Designing a minibinder against an McjB domain protein

The target is the microcin J25-processing protein McjB C-terminal domain-containing protein from Actinomycetes.

Target sequence: MTTPAVAEQAPRLPWYRQLAPRCAAGAARLLVRLPPARLHRVLGVVSKGSRPAGYAEVARARRSVVSVSTRCAGLGCLQRSVATVLLCRAHGRWADWCTGFRTEPFGAHAWVEAEGRPVDEPGELSVFRTVLAVRRPDGRRSTSDRPLRPSRGSRS

Starting binder, 94 residues: MDLEEEFRRRQRSLARIYRALARLLRRAARRGDDDDDEEEALERVKKAMKRLQGGGGSDDEFMIDFLFFHLRLQELVEAIEEEEERRRRRRRRR

Backbone model:
Amino acid sequence: MTTPAVAEQAPRLPWYRQLAPRCAAGAARLLVRLPPARLHRVLGVVSKGSRPAGYAEVARARRSVVSVSTRCAGLGCLQRSVATVLLCRAHGRWADWCTGFRTEPFGAHAWVEAEGRPVDEPGELSVFRTVLAVRRPDGRRSTSDRPLRPSRGSRS
Amino acid sequence: MDLEEEFRRRQRSLARIYRALARLLRRAARRGDDDDDEEEALERVKKAMKRLQGGGGSDDEFMIDFLFFHLRLQELVEAIEEEEERRRRRRRRR
């Protein structure tokens, strides 16, 4: 593709409100280097003790990450999703972290869910097939398929 | 889902990936102090590919490794496209 990718846009934050999202984006940049099983385990551990976040809270966190990080505004969906859950976790809340495939157009994707639905993702009905996820139960059922589990033996 | 339709979708994704790899190989032949983001993205692709080739044994491990291989390739394509756009901007300033 010769045209540049269309980056998500978000309102600029004052500098003093940029610190937490910038820290979350930086931490996420390091965490996404991990192998999938280790990333899943780390996020699972980080999620313990938190309560599920509401949709508006997750959307706000996601927008903050997009506003401070050009990678998270573009195709860096894995970093964006991890940064969003870390930012929510800093406030004691958890956005469900999801990865999988989108069918139209086909492609790999990482996203966050709240209240059983994807946050700020295009489409009236999300056509995602979840592969790997870290969720905090809230009694509502996600519209995504069941996540797959990584093998623990493959890490040695 | 129909296997033929899934195969065609995978072919289109692979074609974009192969074009990005071809661009990287041409850049590596002209080695210089290239964008660190491109080098990082390439390293992550190499790690993901090695994991996918090594096999995890289970169908779940394969699907997870396949997913992350695609995620790393998408990151690499974006890094290459961003560098090309930066080069276009520099040429316009002259």

The target site combines a hydrophobic surface (P36, L39, L78, F101, A108, V131, L132) with a basic edge (R29, R33, R71). The starting binder lays helix 3 across that surface, while D37 and E40 on its helix 2 form salt bridges with the edge. All structures and outcomes here are computed, and none has been checked by experiment. Every mutation is in the binder, and each mutant is built from and compared with the running best, initially the starting design.

Binder M63, on helix 3, rests against target F101, V131 and L148. Is the effect of M63W on affinity positive, negative or null?

Prediction: Strongly negative. The mutant cannot be placed reliably on the target, so its contacts are unknown. The rigid indole may be too bulky for a space that accepts flexible methionine.

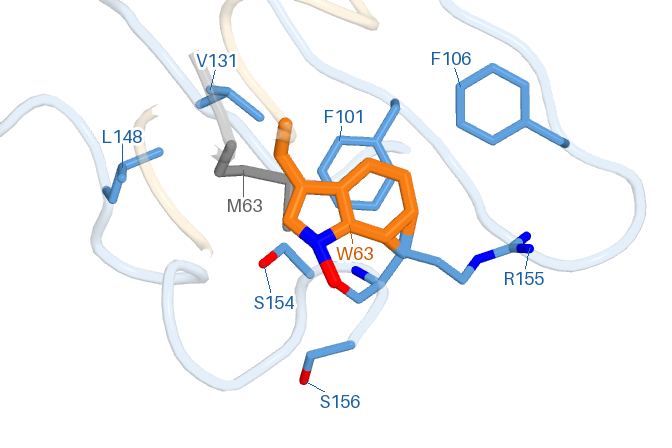
M63W near target F101, V131 and L148, with the old side chain gray, the new one orange and target residues blue. Throughout, dashed lines are the polar contacts of just the one model drawn; the discussion ignores those that don't recur across predictions.

On helix 3, L67 touches target T99, G100, F101, A108 and V131, while Q74 hydrogen-bonds to the backbone of target A108. Where does L67V+Q74M belong: stronger binder, weaker binder or no change?

Prediction: Stronger binder, and the new running best. V67 retains target G100, F101 and V131, while M74 loses the hydrogen bond and only grazes target L75, C77 and A108. Binder F66 shifts from target F101 to F106, and binder E78 gains a hydrogen bond to the target L75 backbone. The helix may settle more comfortably, though neither mutation can be credited alone.

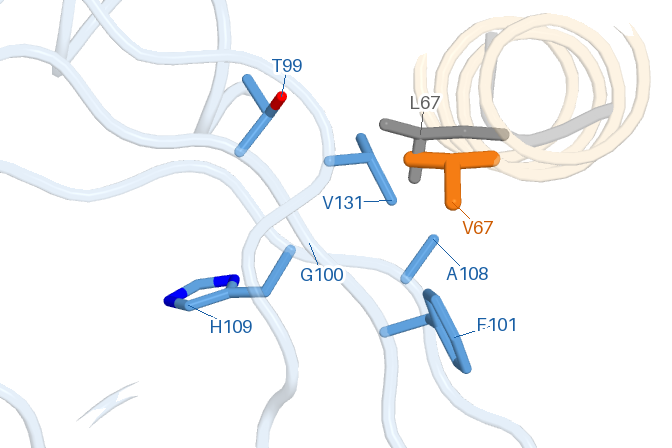
L67V beside target G100, F101 and V131.

E39, on helix 2, has no lasting target contact, while H70, on helix 3, leans on target F106. What outcome for binding would you anticipate from E39V+H70D?

Prediction: A decline. V39 stays out of contact, while D70 keeps F106 and adds packing and a backbone hydrogen bond with target A108. Partly burying a carboxylate may cost more than that bond repays, but either mutation could be responsible.

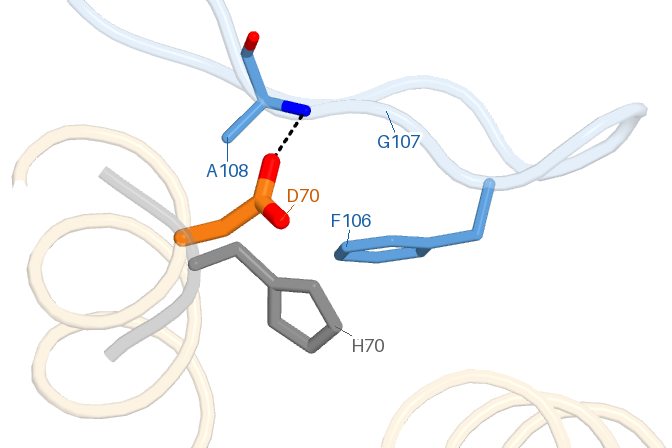
H70D beside target F106, G107 and A108.

E6, on helix 1, makes no regular contact with the target. Does E6Q improve binding?

Prediction: No, it is roughly neutral, and it is not kept. Q6 also finds no partner, so removing the charge probably matters little here.

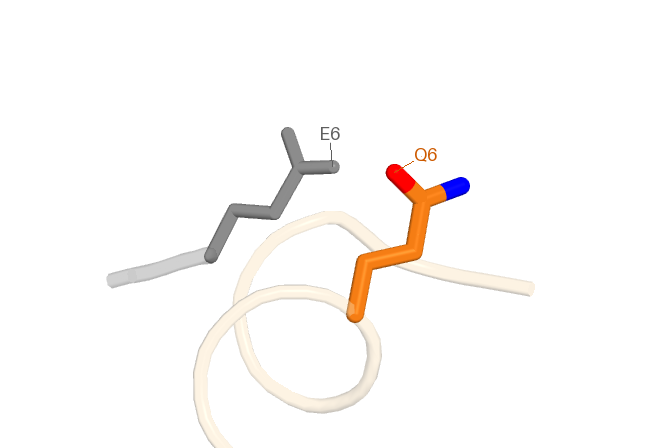
E6Q, with the old binder overlaid on the new pose and no target residue close enough to draw.

M1 lies off the interface at the binder's tip, and R72, on helix 3, hydrogen-bonds to the backbone of target V32 and L34. Would M1P+R72H bind better or worse than the running best?

Prediction: Better, and both mutations carry forward. P1 stays off the interface, and H72 only brushes target V32 and L78. Elsewhere, binder R10 meets target F106, binder E40 pairs with target R29, and binder R44 no longer crowds the like-charged target R33. Removing a positive charge near the basic edge may help, although the two mutations are not separated.

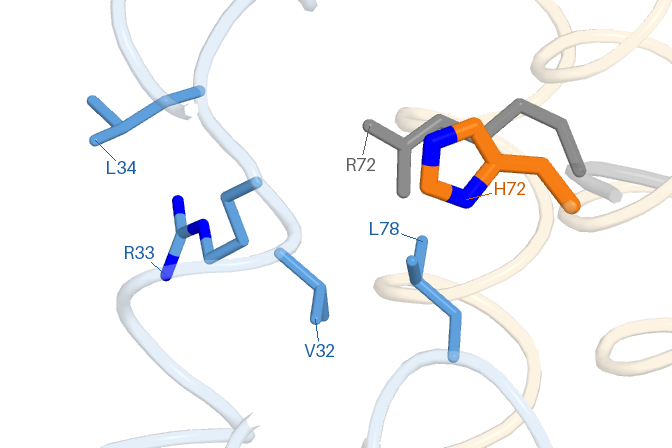
R72H beside target V32, R33, L34 and L78.

E75, on helix 3, lies against G76 in a target loop. Is the effect of E75A on affinity positive, negative or null?

Prediction: Negative. A75 just reaches target L75, and binder F7 and R10 lose target F101 and F106, respectively. Glutamate may help hold the binder in position.

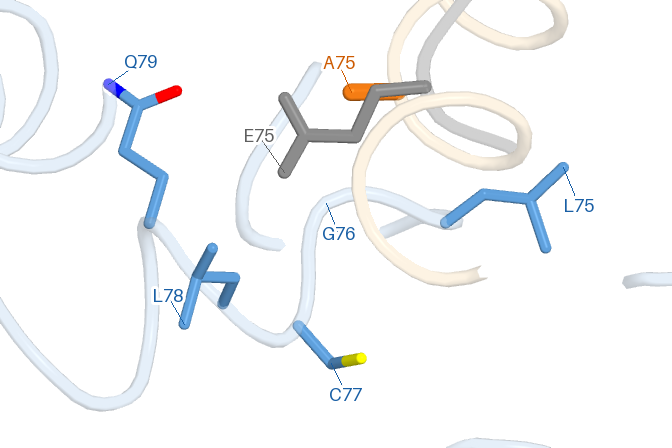
E75A beside target L75, G76 and C77.

E40, on helix 2, forms a salt bridge with target R29, and F66, on helix 3, touches target F106. Which bin fits E40K+F66Y: stronger binder, weaker binder or no change?

Prediction: No change, so the running best stands. K40 loses the bridge, and Y66 keeps F106. A salt bridge gained between binder E82 and target R71 may compensate.

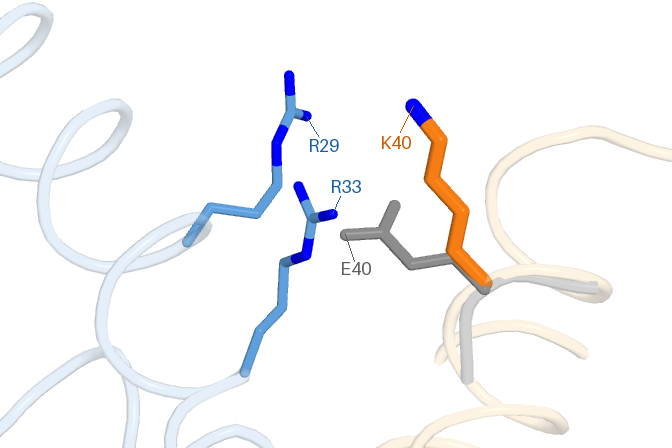
E40K near target R29 and R33.

Binder E75 still sits against target G76. If you tried E75M, what would you anticipate for binding?

Prediction: A decline. M75 keeps G76 and adds target L75, so the contacts do not explain the result. Glutamate's charge or polarity may matter more than extra packing.

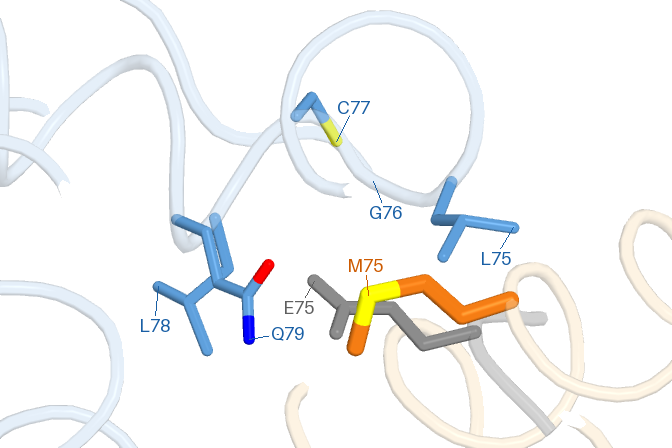
E75M beside target L75, G76 and C77.

On helix 3, L71 nestles against target L78, A108 and H109, and E75 meets target G76. Does L71M+E75T improve binding?

Prediction: No, it makes binding worse. M71 adds target C77 and A110, T75 touches target R71 instead of G76, and binder R10 loses target F106. This mutant alone cannot show which mutation carries the cost.

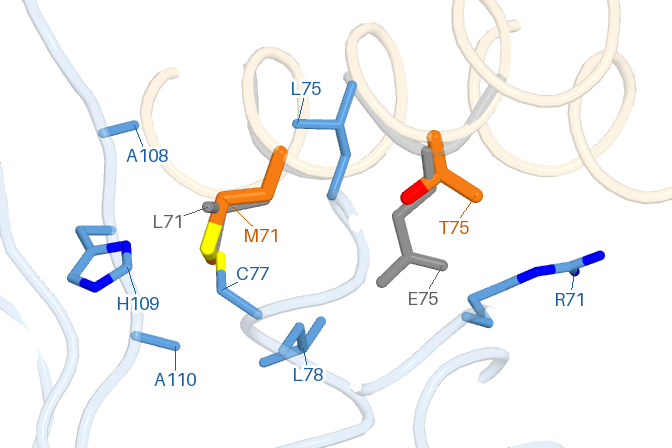
L71M+E75T among target R71, C77, L78, H109 and A110.

Binder L71 remains against target L78, A108 and H109. Would L71M alone bind better or worse than the running best?

Prediction: Better, and it becomes the running best. M71 keeps those partners and extends to target C77 and A110. Its longer, unbranched chain probably fills the space more fully. This also points to E75T as the liability in the previous mutant.

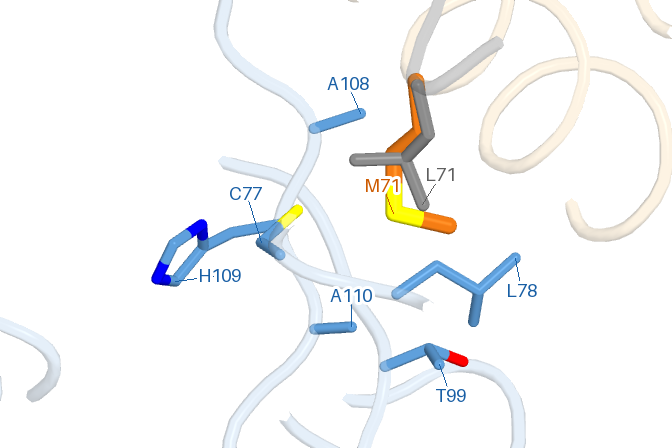
L71M among target C77, L78, A108, H109 and A110.

I17, on helix 1, has no persistent target partner. Is the effect of I17L on affinity positive, negative or null?

Prediction: Null, and I17 stays. L17 is equally uninvolved, as suits a conservative swap away from the interface.

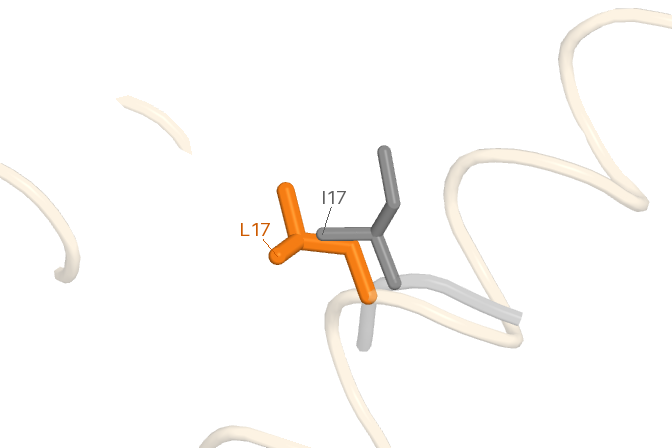
I17L, with no target residue near enough to show.

R10, on helix 1, rests on target F106, while I80, on helix 3, lacks a regular target contact. Is R10A+I80V a stronger binder, a weaker binder or unchanged?

Prediction: Weaker binder. Neither new residue engages the target. Binder L3 and F7 both lose target F101, and F7 also loses F106, which suggests that helix 1 loosens its hold.

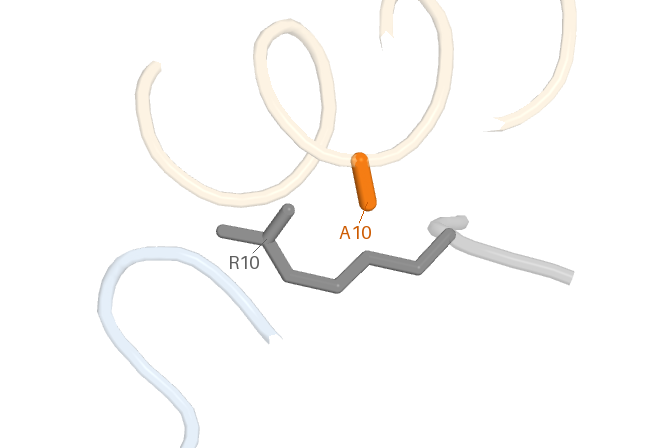
R10A, with the old binder overlaid on the new pose and no target residue in drawing range.

Neither E6, on helix 1, nor D60, on helix 3, consistently touches the target in the running best. What would you anticipate for binding from E6Q+D60E?

Prediction: Essentially no change, and neither is kept. Q6 skims target T103, E60 skims target V131, and binder D37 gains a salt bridge with target R29. These peripheral contacts appear to add little.

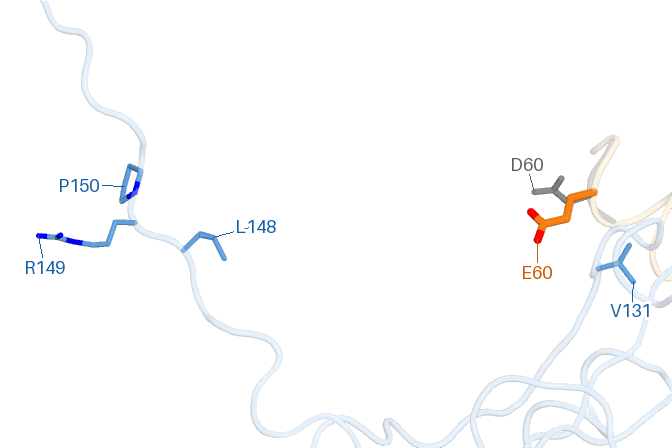
D60E near target V131, L148, R149 and P150.

Binder R10 still lies against target F106. Does R10A alone improve binding?

Prediction: No, it makes binding worse. A10 cannot reach F106, and binder L3 and F7 lose the same contacts as before, now without I80V. Arginine can lie along an aromatic ring, and here it probably steadies helix 1 on the target.

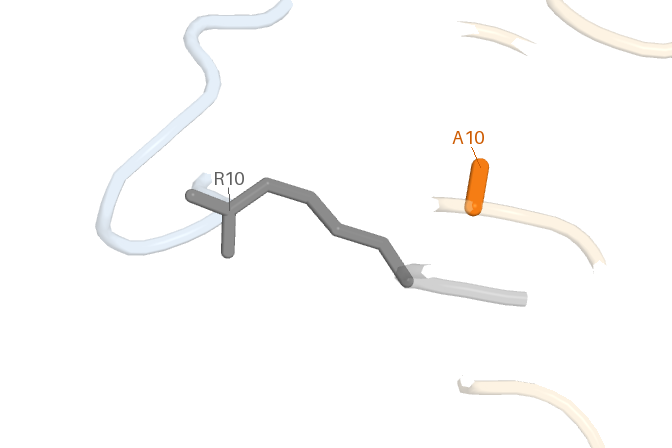
R10A, with the old binder superposed on the new pose and no target residue near enough to show.

On helix 3, E75 touches target G76, and E81 lightly meets target P4 and A5. Would E75L+E81D bind better or worse than the running best?

Prediction: Far worse. L75 contacts target R71 instead of G76, D81 falls out of contact, and binder E78 loses target G74. This fits a preference for glutamate at position 75, perhaps because the basic edge is near, though E81D may share the blame.

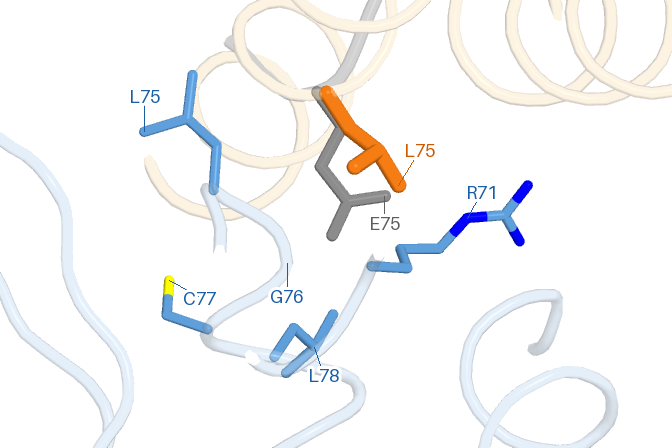
E75L near target R71, L75 and G76.

Binder H70 now rests against target F106 and A108. Is the effect of H70D alone on affinity positive, negative or null?

Prediction: Negative. D70 keeps both partners and again hydrogen-bonds to the A108 backbone, so lost contacts at this position are not the explanation. A ring probably suits this nonpolar patch better than a charge that must shed water.

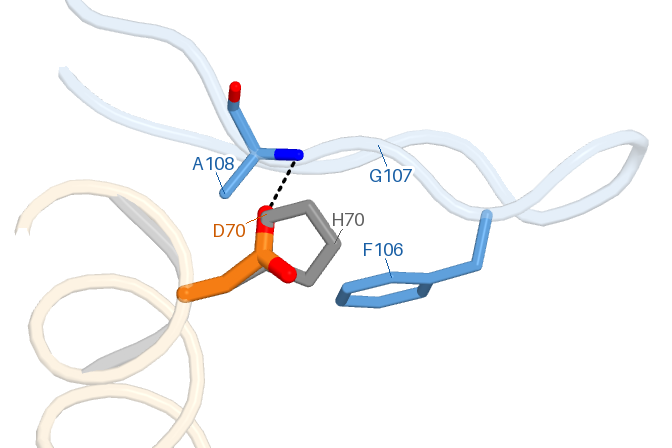
H70D beside target F106, G107 and A108.

The overall best design carries M1P+L67V+L71M+R72H+Q74M. It is predicted to bind far better than the start, with a confidently modelled interface.

Final sequence: PDLEEEFRRRQRSLARIYRALARLLRRAARRGDDDDDEEEALERVKKAMKRLQGGGGSDDEFMIDFVFFHMHLMELVEAIEEEEERRRRRRRRR

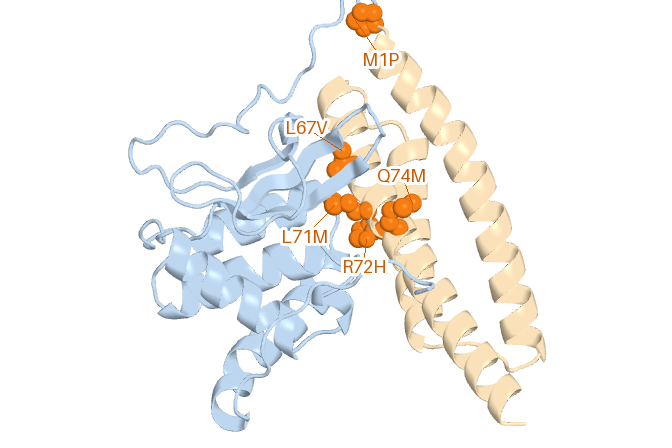
The final complex, with the target pale blue, the binder pale orange and side chains that differ from the start as orange spheres.

The predictions favor a hydrophobic face on binder helix 3, with carefully sized side chains. Binder M63 and V67 cover target F101, binder I64 and F68 cover target P36 and L132, and a flexible methionine at 71 reaches target C77 and A110. V67, H72, M74 and P1 arrive in favorable pairs, so their individual worth is uncertain.

Around that face, the predictions favor histidine at 70 and arginine at 10 against target F106, and glutamate at 75 beside target G76. Binder D37 and E40 complement the basic edge, although E40K is tolerated alongside F66Y. The changes to avoid are tryptophan at 63, aspartate at 70, alanine at 10, and small or hydrophobic replacements for E75.